User: The target is a replication initiation protein from Pseudomonadota, the kind that helps start DNA replication; the sequence may be just one domain.
Target: SLKLQKTMTITAAEYFDSFPDMGRKNAEVQLQEAIDRLWDRSIILKDDEKREEFRWIQYRAQYAKGEARAQITFSDAVMPYLTQLQGQFTRVVIKNISRLSRSYSIRIYELLQQFRSTGERIIALDDFRSMLDIEHKYQTYKSLNQQLLRPCIDELNKKSDLAVTVETIKKGRTVVALHFRFKEDKQIKMTI
The binder is a 64-residue minibinder with four helices.
Starting binder: MSFNFSDFSSDISLRELLVEAAMESDSPESFKAFEDILNAISSDDSEDDDEFLKLLIFILSKAR

Predicted starting complex, target first:
Amino acid sequence: SLKLQKTMTITAAEYFDSFPDMGRKNAEVQLQEAIDRLWDRSIILKDDEKREEFRWIQYRAQYAKGEARAQITFSDAVMPYLTQLQGQFTRVVIKNISRLSRSYSIRIYELLQQFRSTGERIIALDDFRSMLDIEHKYQTYKSLNQQLLRPCIDELNKKSDLAVTVETIKKGRTVVALHFRFKEDKQIKMTI
Amino acid sequence: MSFNFSDFSSDISLRELLVEAAMESDSPESFKAFEDILNAISSDDSEDDDEFLKLLIFILSKAR
Repeated sequence: SLKLQKTMTITAAEYFDSFPDMGRKNAEVQLQEAIDRLWDRSIILKDDEKREEFRWIQYRAQYAKGEARAQITFSDAVMPYLTQLQGQFTRVVIKNISRLSRSYSIRIYELLQQFRSTGERIIALDDFRSMLDIEHKYQTYKSLNQQLLRPCIDELNKKSDLAVTVETIKKGRTVVALHFRFKEDKQIKMTI
Repeated sequence: MSFNFSDFSSDISLRELLVEAAMESDSPESFKAFEDILNAISSDDSEDDDEFLKLLIFILSKAR
């Protein structure tokens, strides 16, 4: 969706998932503190004719039972600005994902080219993390796949001379290795 | 689906992401409004700014 909802419910788990470095135990406290700051702040707009002031949020609730979560409702006055900023932010995130994936794509390309003669390589997940210097990033396979692996494979297929696929190798439900298959695609790929 | 911004912050600051987004405004009036929003973020203690910034980033990423 491209629309920011006026009322949103935020669970501590969702907040932690977006910022795991805060620690799971701290997420509820940090969410509450952030909402307190949002509650206490106003936006001031000033031009030649007037000075306006309006709140970010007009309602907040913290739930006493069930999953740790909060609900907030944005003020009518702030919604147009947040909606516009949300659209701009989405584009900026996509641009930065693309920029970051370039560096990792080059490293993956080099790893695959070491096995050019066979056209495939199986890399233990821990070794993959070490080779890319990401032992402390993308701690779940889900985040690794979404934020690094998929964008990098897509870029290699789009912008390099390799056609690449990757499959997971699992032990139980845990991904333990990546099986890359690739071959030279001698057609020139252009990003025009 | 949740996006992990902690991994991003090792390569680009969350403040820089917001500033870049604000700079994409098409008009001087819109940019001025976003500048005032950004100044509200930076007017407090840096620790306080981090908490507010994270919540704002979360909110912007969860639009539906």
What does the site look like?

Advisor: It is mostly helical, with a strand edge. Greasy patches (the target's Phe89, Val93 and Ile97; Tyr81 and Leu85; Ile43 and Trp56) sit among charged residues such as Arg37, Arg41, Arg91, Lys95 and Lys137. The binder's helices 2, 3 and 4 cover much of this, while its N-terminal segment runs along Ser18, Val93, Ile97 and Gln147. The structures are models, and computation alone judges whether a mutation strengthens, weakens or preserves binding.

User: Round one is F34Q, in helix 3. What does Phe34 do, and what follows?

Advisor: Phe34 packs against the target's Tyr81 and Leu85. The mutation comes out level in the prediction, so the working design stays as it is. Gln34 keeps Leu85 but loses Tyr81. Presumably this spot can take either an aromatic or a polar side chain.

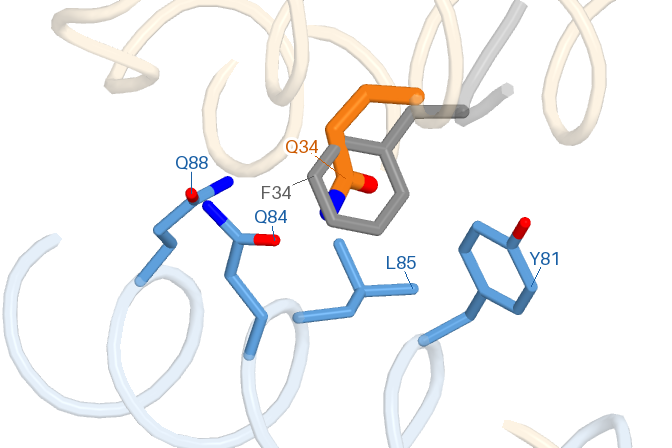
Close-up of F34Q with the target's Tyr81, Gln84, Leu85 and Gln88; old side chain gray, new one orange, target residues blue. Throughout, dashed lines are the polar contacts of just the one model drawn; the description keeps to bonds found in a majority of the models.

User: Next, E20I in helix 2. What is Glu20's job?

Advisor: It lies against the target's Val92 and hydrogen-bonds to Asn96. With isoleucine, the design is a poorer predicted binder, and Glu20 stays. Ile20 still packs on Val92 but cannot hydrogen-bond to Asn96 through its side chain. That lost polar contact is the likely cost.

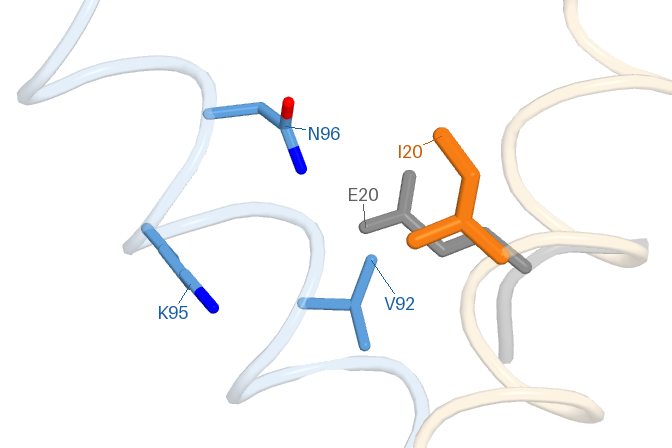
Close-up of E20I with the target's Val92, Lys95 and Asn96.

User: Now three together: D44E+F58W+L60F. Asp44 is in a loop, the other two in helix 4.

Advisor: Asp44 forms a salt bridge with the target's Arg41. Phe58 nestles among Ile10, Glu14, Tyr15 and Ser18, and Leu60 sits on Leu85, Gln86 and Phe89. The trio is disfavored by the calculation and is dropped. The model does not place the mutated binder reliably, so no new contacts can be read. Larger side chains at 58 and 60 may crowd a filled surface, but the three effects can't be separated.

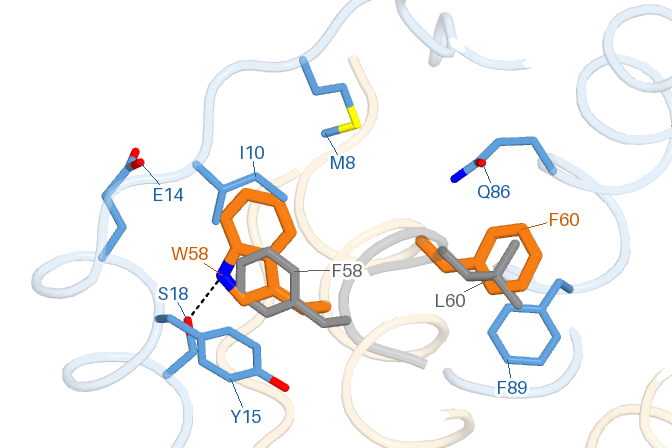
Close-up of F58W and L60F with the target's Met8, Ile10, Glu14, Tyr15, Ser18, Gln86 and Phe89.

User: I12W+D49W+A63S, then. What do those residues touch?

Advisor: Ile12, in a loop, only grazes the target's Asn96 and Arg99. In helix 4, Asp49 pairs with Arg41 and Ala63 packs on Gln86. The combination comes out behind in the prediction, so none of it is kept. Neither tryptophan finds a lasting contact, and Ser63 makes only a slight one, with Leu2. Losing the charge pair with Arg41 is one plausible cost among several.

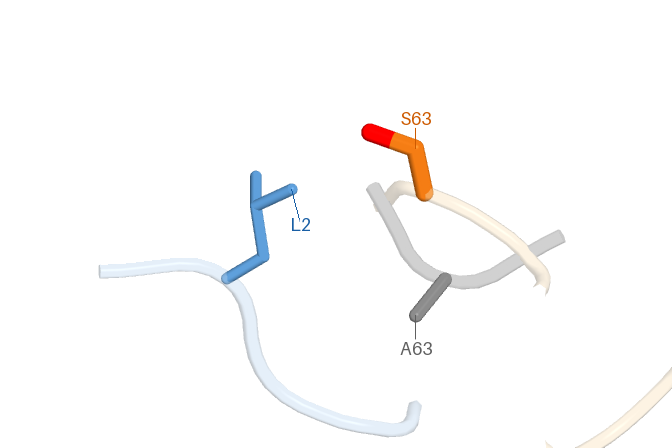
Close-up of A63S with the target's Leu2, the old binder laid onto the new pose.

User: What about S25A, in the loop after helix 2?

Advisor: Ser25 has only a light touch on the target's Gln84 and Gln88. The mutation makes no real difference to the prediction, and the working design is unchanged. Ala25 has the same faint contacts, which fits a position that contributes little.

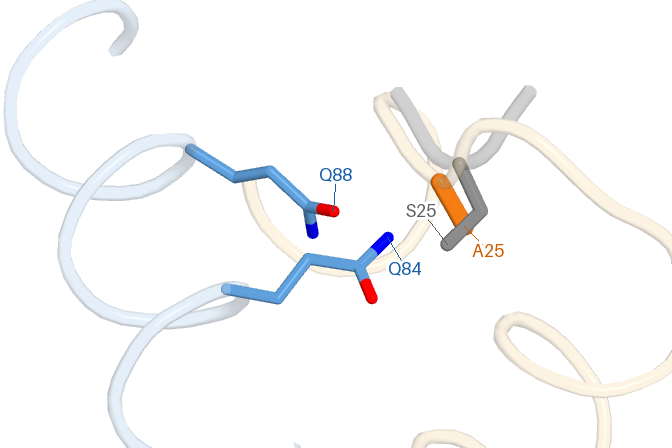
Close-up of S25A with the target's Gln84 and Gln88.

User: D36W puts a large aromatic in helix 3. What is there before?

Advisor: Asp36 rests on the target's Leu45. The calculation neither favors nor disfavors the swap, so Asp36 remains. Trp36 reaches Ile43, Val78 and Tyr81, but elsewhere Ile37 lets go of Ile43 and Ser10 loses its hydrogen bond to Lys137. The gains and losses may roughly cancel.

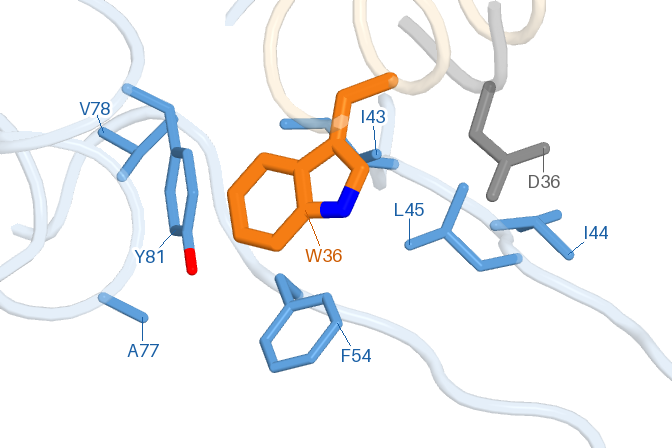
Close-up of D36W with the target's Ile43, Ile44, Leu45, Phe54, Ala77, Val78 and Tyr81.

User: F3W+D36Y+E51Q spans the N-terminal loop, helix 3 and helix 4. How does it do?

Advisor: Phe3 packs on the target's Val93, Ile97 and Gln147, and its backbone bonds to Ser18. Asp36 touches Leu45, and Glu51 sits uncomfortably near Glu33, a like charge. Together the mutations are predicted to bind about as well as the working design, which stands. Trp3 keeps its packing but loses the backbone bond, and Tyr36 hardly meets Leu45. Gln51 hydrogen-bonds to Glu33 and Arg37, as an uncharged polar side chain can. Any individual effects are hidden in the sum.

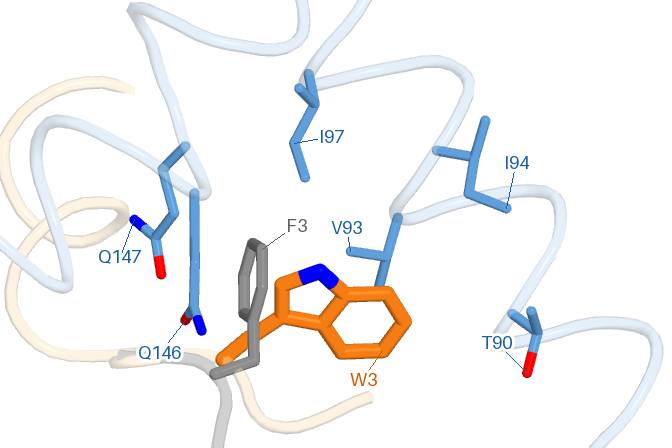
Close-up of F3W with the target's Thr90, Val93, Ile94, Ile97, Gln146 and Gln147.

User: Next is D7Q+F34Q+A40S, in helix 1 and helix 3.

Advisor: Asp7 contacts the target's Lys137 and Tyr138, with a hydrogen bond to Tyr138's backbone. Phe34 covers Tyr81 and Leu85, and Ala40 just brushes Arg41. This set is a better predicted binder, and all three mutations carry forward. Gln34 now hydrogen-bonds to Gln84 and Gln88 while packing on Leu85. Ser40 packs on Ile43 and hydrogen-bonds to Trp56, and Gln7 keeps only Tyr138. Since F34Q alone is neutral in round one, the gain probably needs D7Q, A40S or the combination.

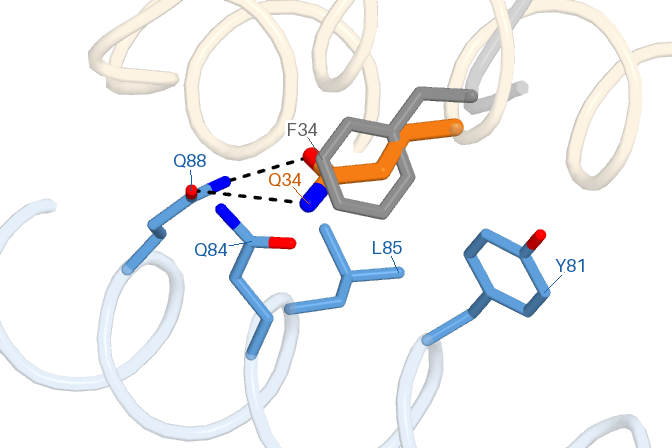
Close-up of F34Q with the target's Tyr81, Gln84, Leu85 and Gln88.

User: On that design, L18M+E24D changes two helix 2 residues. What are they doing?

Advisor: Leu18 packs on the target's Phe89. Glu24 covers Gln88 and Val92 and forms salt bridges with Arg91 and Lys95. The pair is disfavored by the calculation and goes no further. Met18 adds Leu85, but Asp24 keeps only Gln88 and Arg91. Aspartate is shorter than glutamate, so reduced reach is a reasonable suspect, though the pair isn't separated.

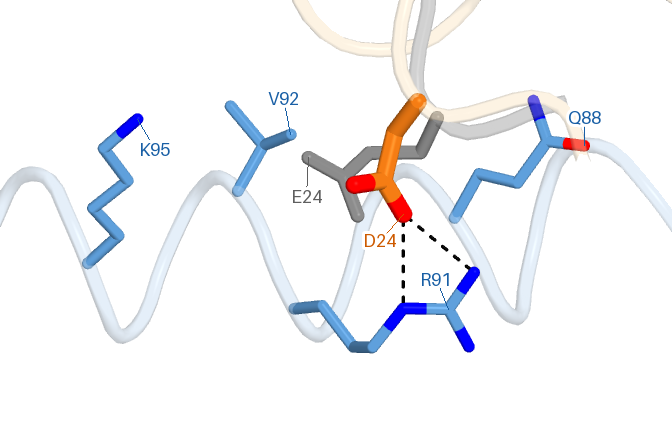
Close-up of E24D with the target's Gln88, Arg91, Val92 and Lys95.

User: And F5Y+L14E+S61M, from helices 1, 2 and 4?

Advisor: Phe5 packs on the target's Phe19 and Phe89, with a backbone-to-backbone bond to Ser18. Leu14 skims Phe19, and Ser61 skims Phe89. The triple comes out far behind in the prediction, and the working design holds. Tyr5 keeps the backbone bond and Phe19 but loses Phe89, Glu14 has no stable contact, and Met61 packs on Phe89 and Val93. Putting a charge at 14, beside a greasy patch, may hurt, but the blame can't be assigned.

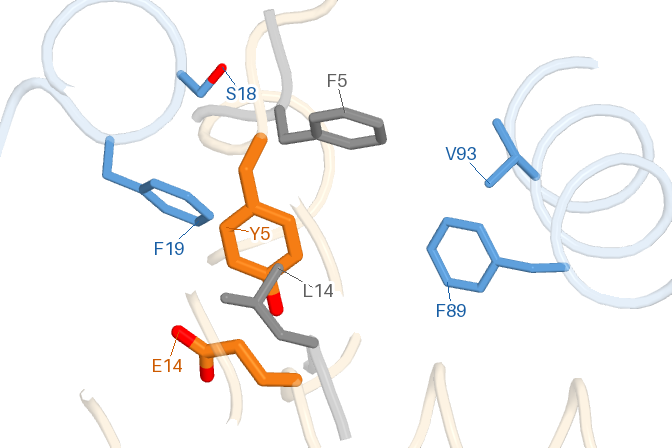
Close-up of F5Y and L14E with the target's Ser18, Phe19, Phe89 and Val93.

User: F52L trims an aromatic in helix 4. What does Phe52 hold?

Advisor: In the current model it packs on the target's Arg37 and Leu38. Leucine is favored by the calculation, and F52L joins the working design. Leu52 keeps both contacts and adds Ala34, while neighboring Glu51 gains a salt bridge with Arg37. A smaller greasy side chain probably suits this surface better.

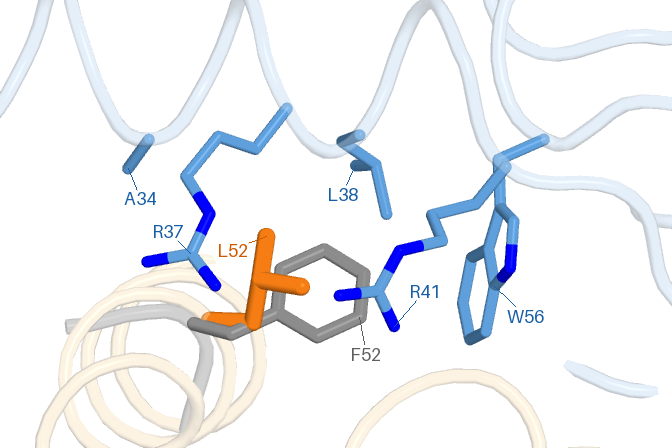
Close-up of F52L with the target's Ala34, Arg37, Leu38, Arg41 and Trp56.

User: Then F8I+A63W, one in helix 1 and one near the end of helix 4.

Advisor: Phe8 packs on the target's Asn96 and Leu100, and Ala63 on Leu4 and Gln86. The double mutant is a poorer predicted binder and is set aside. Ile8 makes only glancing contact with Val93 and Ile97, and Trp63 loses Leu4 despite its size. The smaller side chain at 8 may simply cover less, though A63W could share the fault.

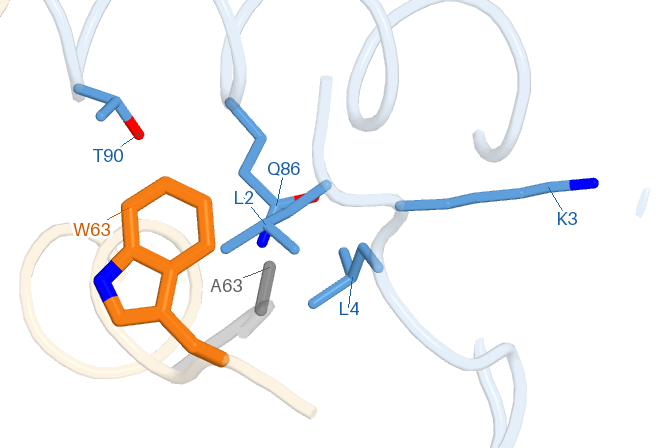
Close-up of A63W with the target's Leu2, Lys3, Leu4, Gln86 and Thr90.

User: K54R keeps the positive charge in helix 4. Does the swap matter?

Advisor: Lys54 packs on the target's Phe19. The prediction shows no meaningful shift, so lysine stays. Arg54 packs on Phe19 as well, and the shared charge and similar length plausibly explain the tie.

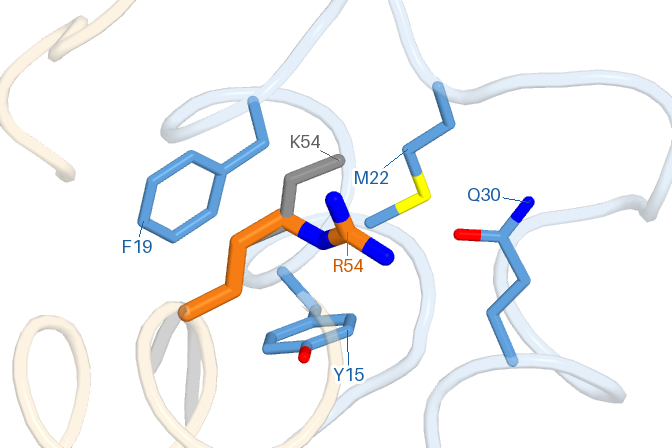
Close-up of K54R with the target's Tyr15, Phe19, Met22 and Gln30.

User: What of F3L+L38F, in the N-terminal loop and helix 3?

Advisor: Phe3 packs on the target's Ile97, and Leu38 barely reaches Leu85. The pair is a far poorer predicted binder, and neither mutation is kept. Yet Leu3 holds Ile97 and gains a backbone bond to Ser18, while Phe38 packs on Leu85. These contacts don't explain the drop.

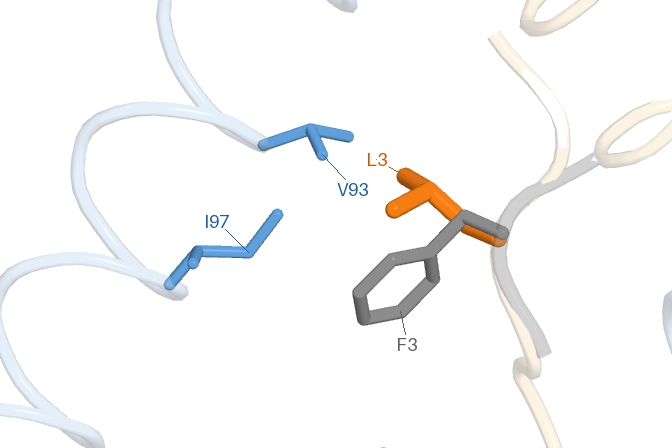
Close-up of F3L with the target's Val93 and Ile97.

User: N4D+R64Q alters both ends of the chain. What changes?

Advisor: Asn4 packs on the target's Pro20, and Arg64 lightly touches Leu2. The pair comes out ahead in the prediction, so both mutations carry forward. Asp4 keeps Pro20, its side chain hydrogen-bonds to Tyr138's backbone, and its own backbone bonds to Gln147. Gln64 packs on the target's Gln5. The added polar contacts at 4 may help, but R64Q isn't tested apart.

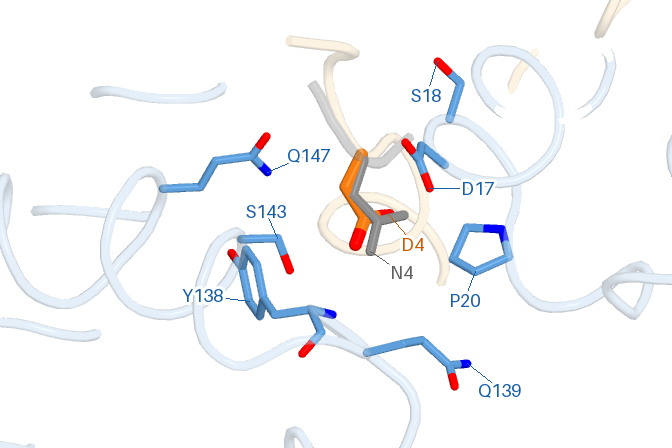
Close-up of N4D with the target's Asp17, Ser18, Pro20, Tyr138, Gln139, Ser143 and Gln147.

User: E51M+S61P, both in helix 4. Is Glu51 helping or hurting beforehand?

Advisor: It has both sides: a salt bridge with the target's Arg37, and a like charge close by in Glu33. Ser61 only grazes Phe89. The double mutant comes out behind in the prediction and is not adopted. Met51 packs on Glu33, Ala34 and Arg37, and Pro61 packs on Phe89. Either the lost salt bridge or a proline inside a helix could be to blame.

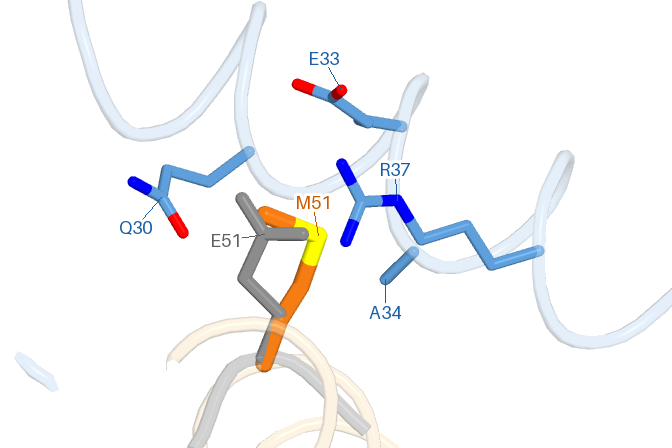
Close-up of E51M with the target's Gln30, Glu33, Ala34 and Arg37.

User: And F3V, alone in the N-terminal loop?

Advisor: Phe3 packs on the target's Val93, Ile97 and Gln147, with a backbone bond to Ser18. Valine is a better predicted binder, and F3V is carried forward. Val3 keeps everything but Gln147, which Ser2's backbone now bonds, and Asp4 hydrogen-bonds to Ser143 instead of Tyr138's backbone. A smaller greasy side chain may free its neighbors to make polar contacts, but that is tentative.

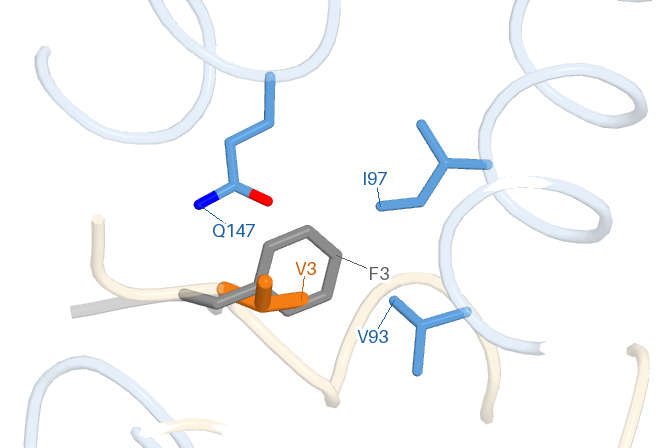
Close-up of F3V with the target's Val93, Ile97 and Gln147.

User: Which design is the overall best?

Advisor: This last one, carrying F3V+N4D+D7Q+F34Q+A40S+F52L+R64Q. It is predicted to be a far better binder than the start.
Final binder: MSVDFSQFSSDISLRELLVEAAMESDSPESFKAQEDILNSISSDDSEDDDELLKLLIFILSKAQ

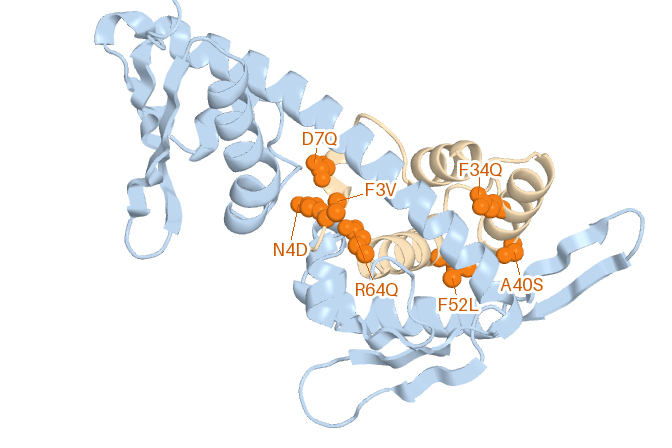
The whole final complex, target pale blue and binder pale orange, with side chains that differ from the start as orange spheres.

User: So what does this target want from a binder?

Advisor: The predictions favor greasy side chains sized to each patch. Leucine beats phenylalanine at 52, against the target's Ala34, Arg37 and Leu38, and valine beats it at 3, against Val93 and Ile97. Leucine at 3 appears only in a pair that does far worse, so small and greasy isn't a guarantee there. Phe5, Phe8, Phe58 and Leu60 carry much of the remaining packing, and every set that alters them does worse, though none is tested alone.

Polar and charged groups matter around those patches. Glu20 is the clearest case, since isoleucine alone does worse there. Glu24, facing Arg91, and Glu51, facing Arg37, look worth keeping, with less certainty; glutamine at 51 is tolerated within a neutral set. Asp4, Gln7 and Ser40 arrive in favorable combinations, so their separate shares are unknown.

Some positions are forgiving: 25 takes serine or alanine, 36 aspartate or tryptophan, 54 lysine or arginine, and 34 phenylalanine or glutamine, at least in the starting design. What to avoid is trading a polar partner for grease at 20 and, more tentatively, bulk at 58, 60 and 63, a charge at 14 or a proline at 61. More contacts alone don't ensure a better prediction, as D36W shows.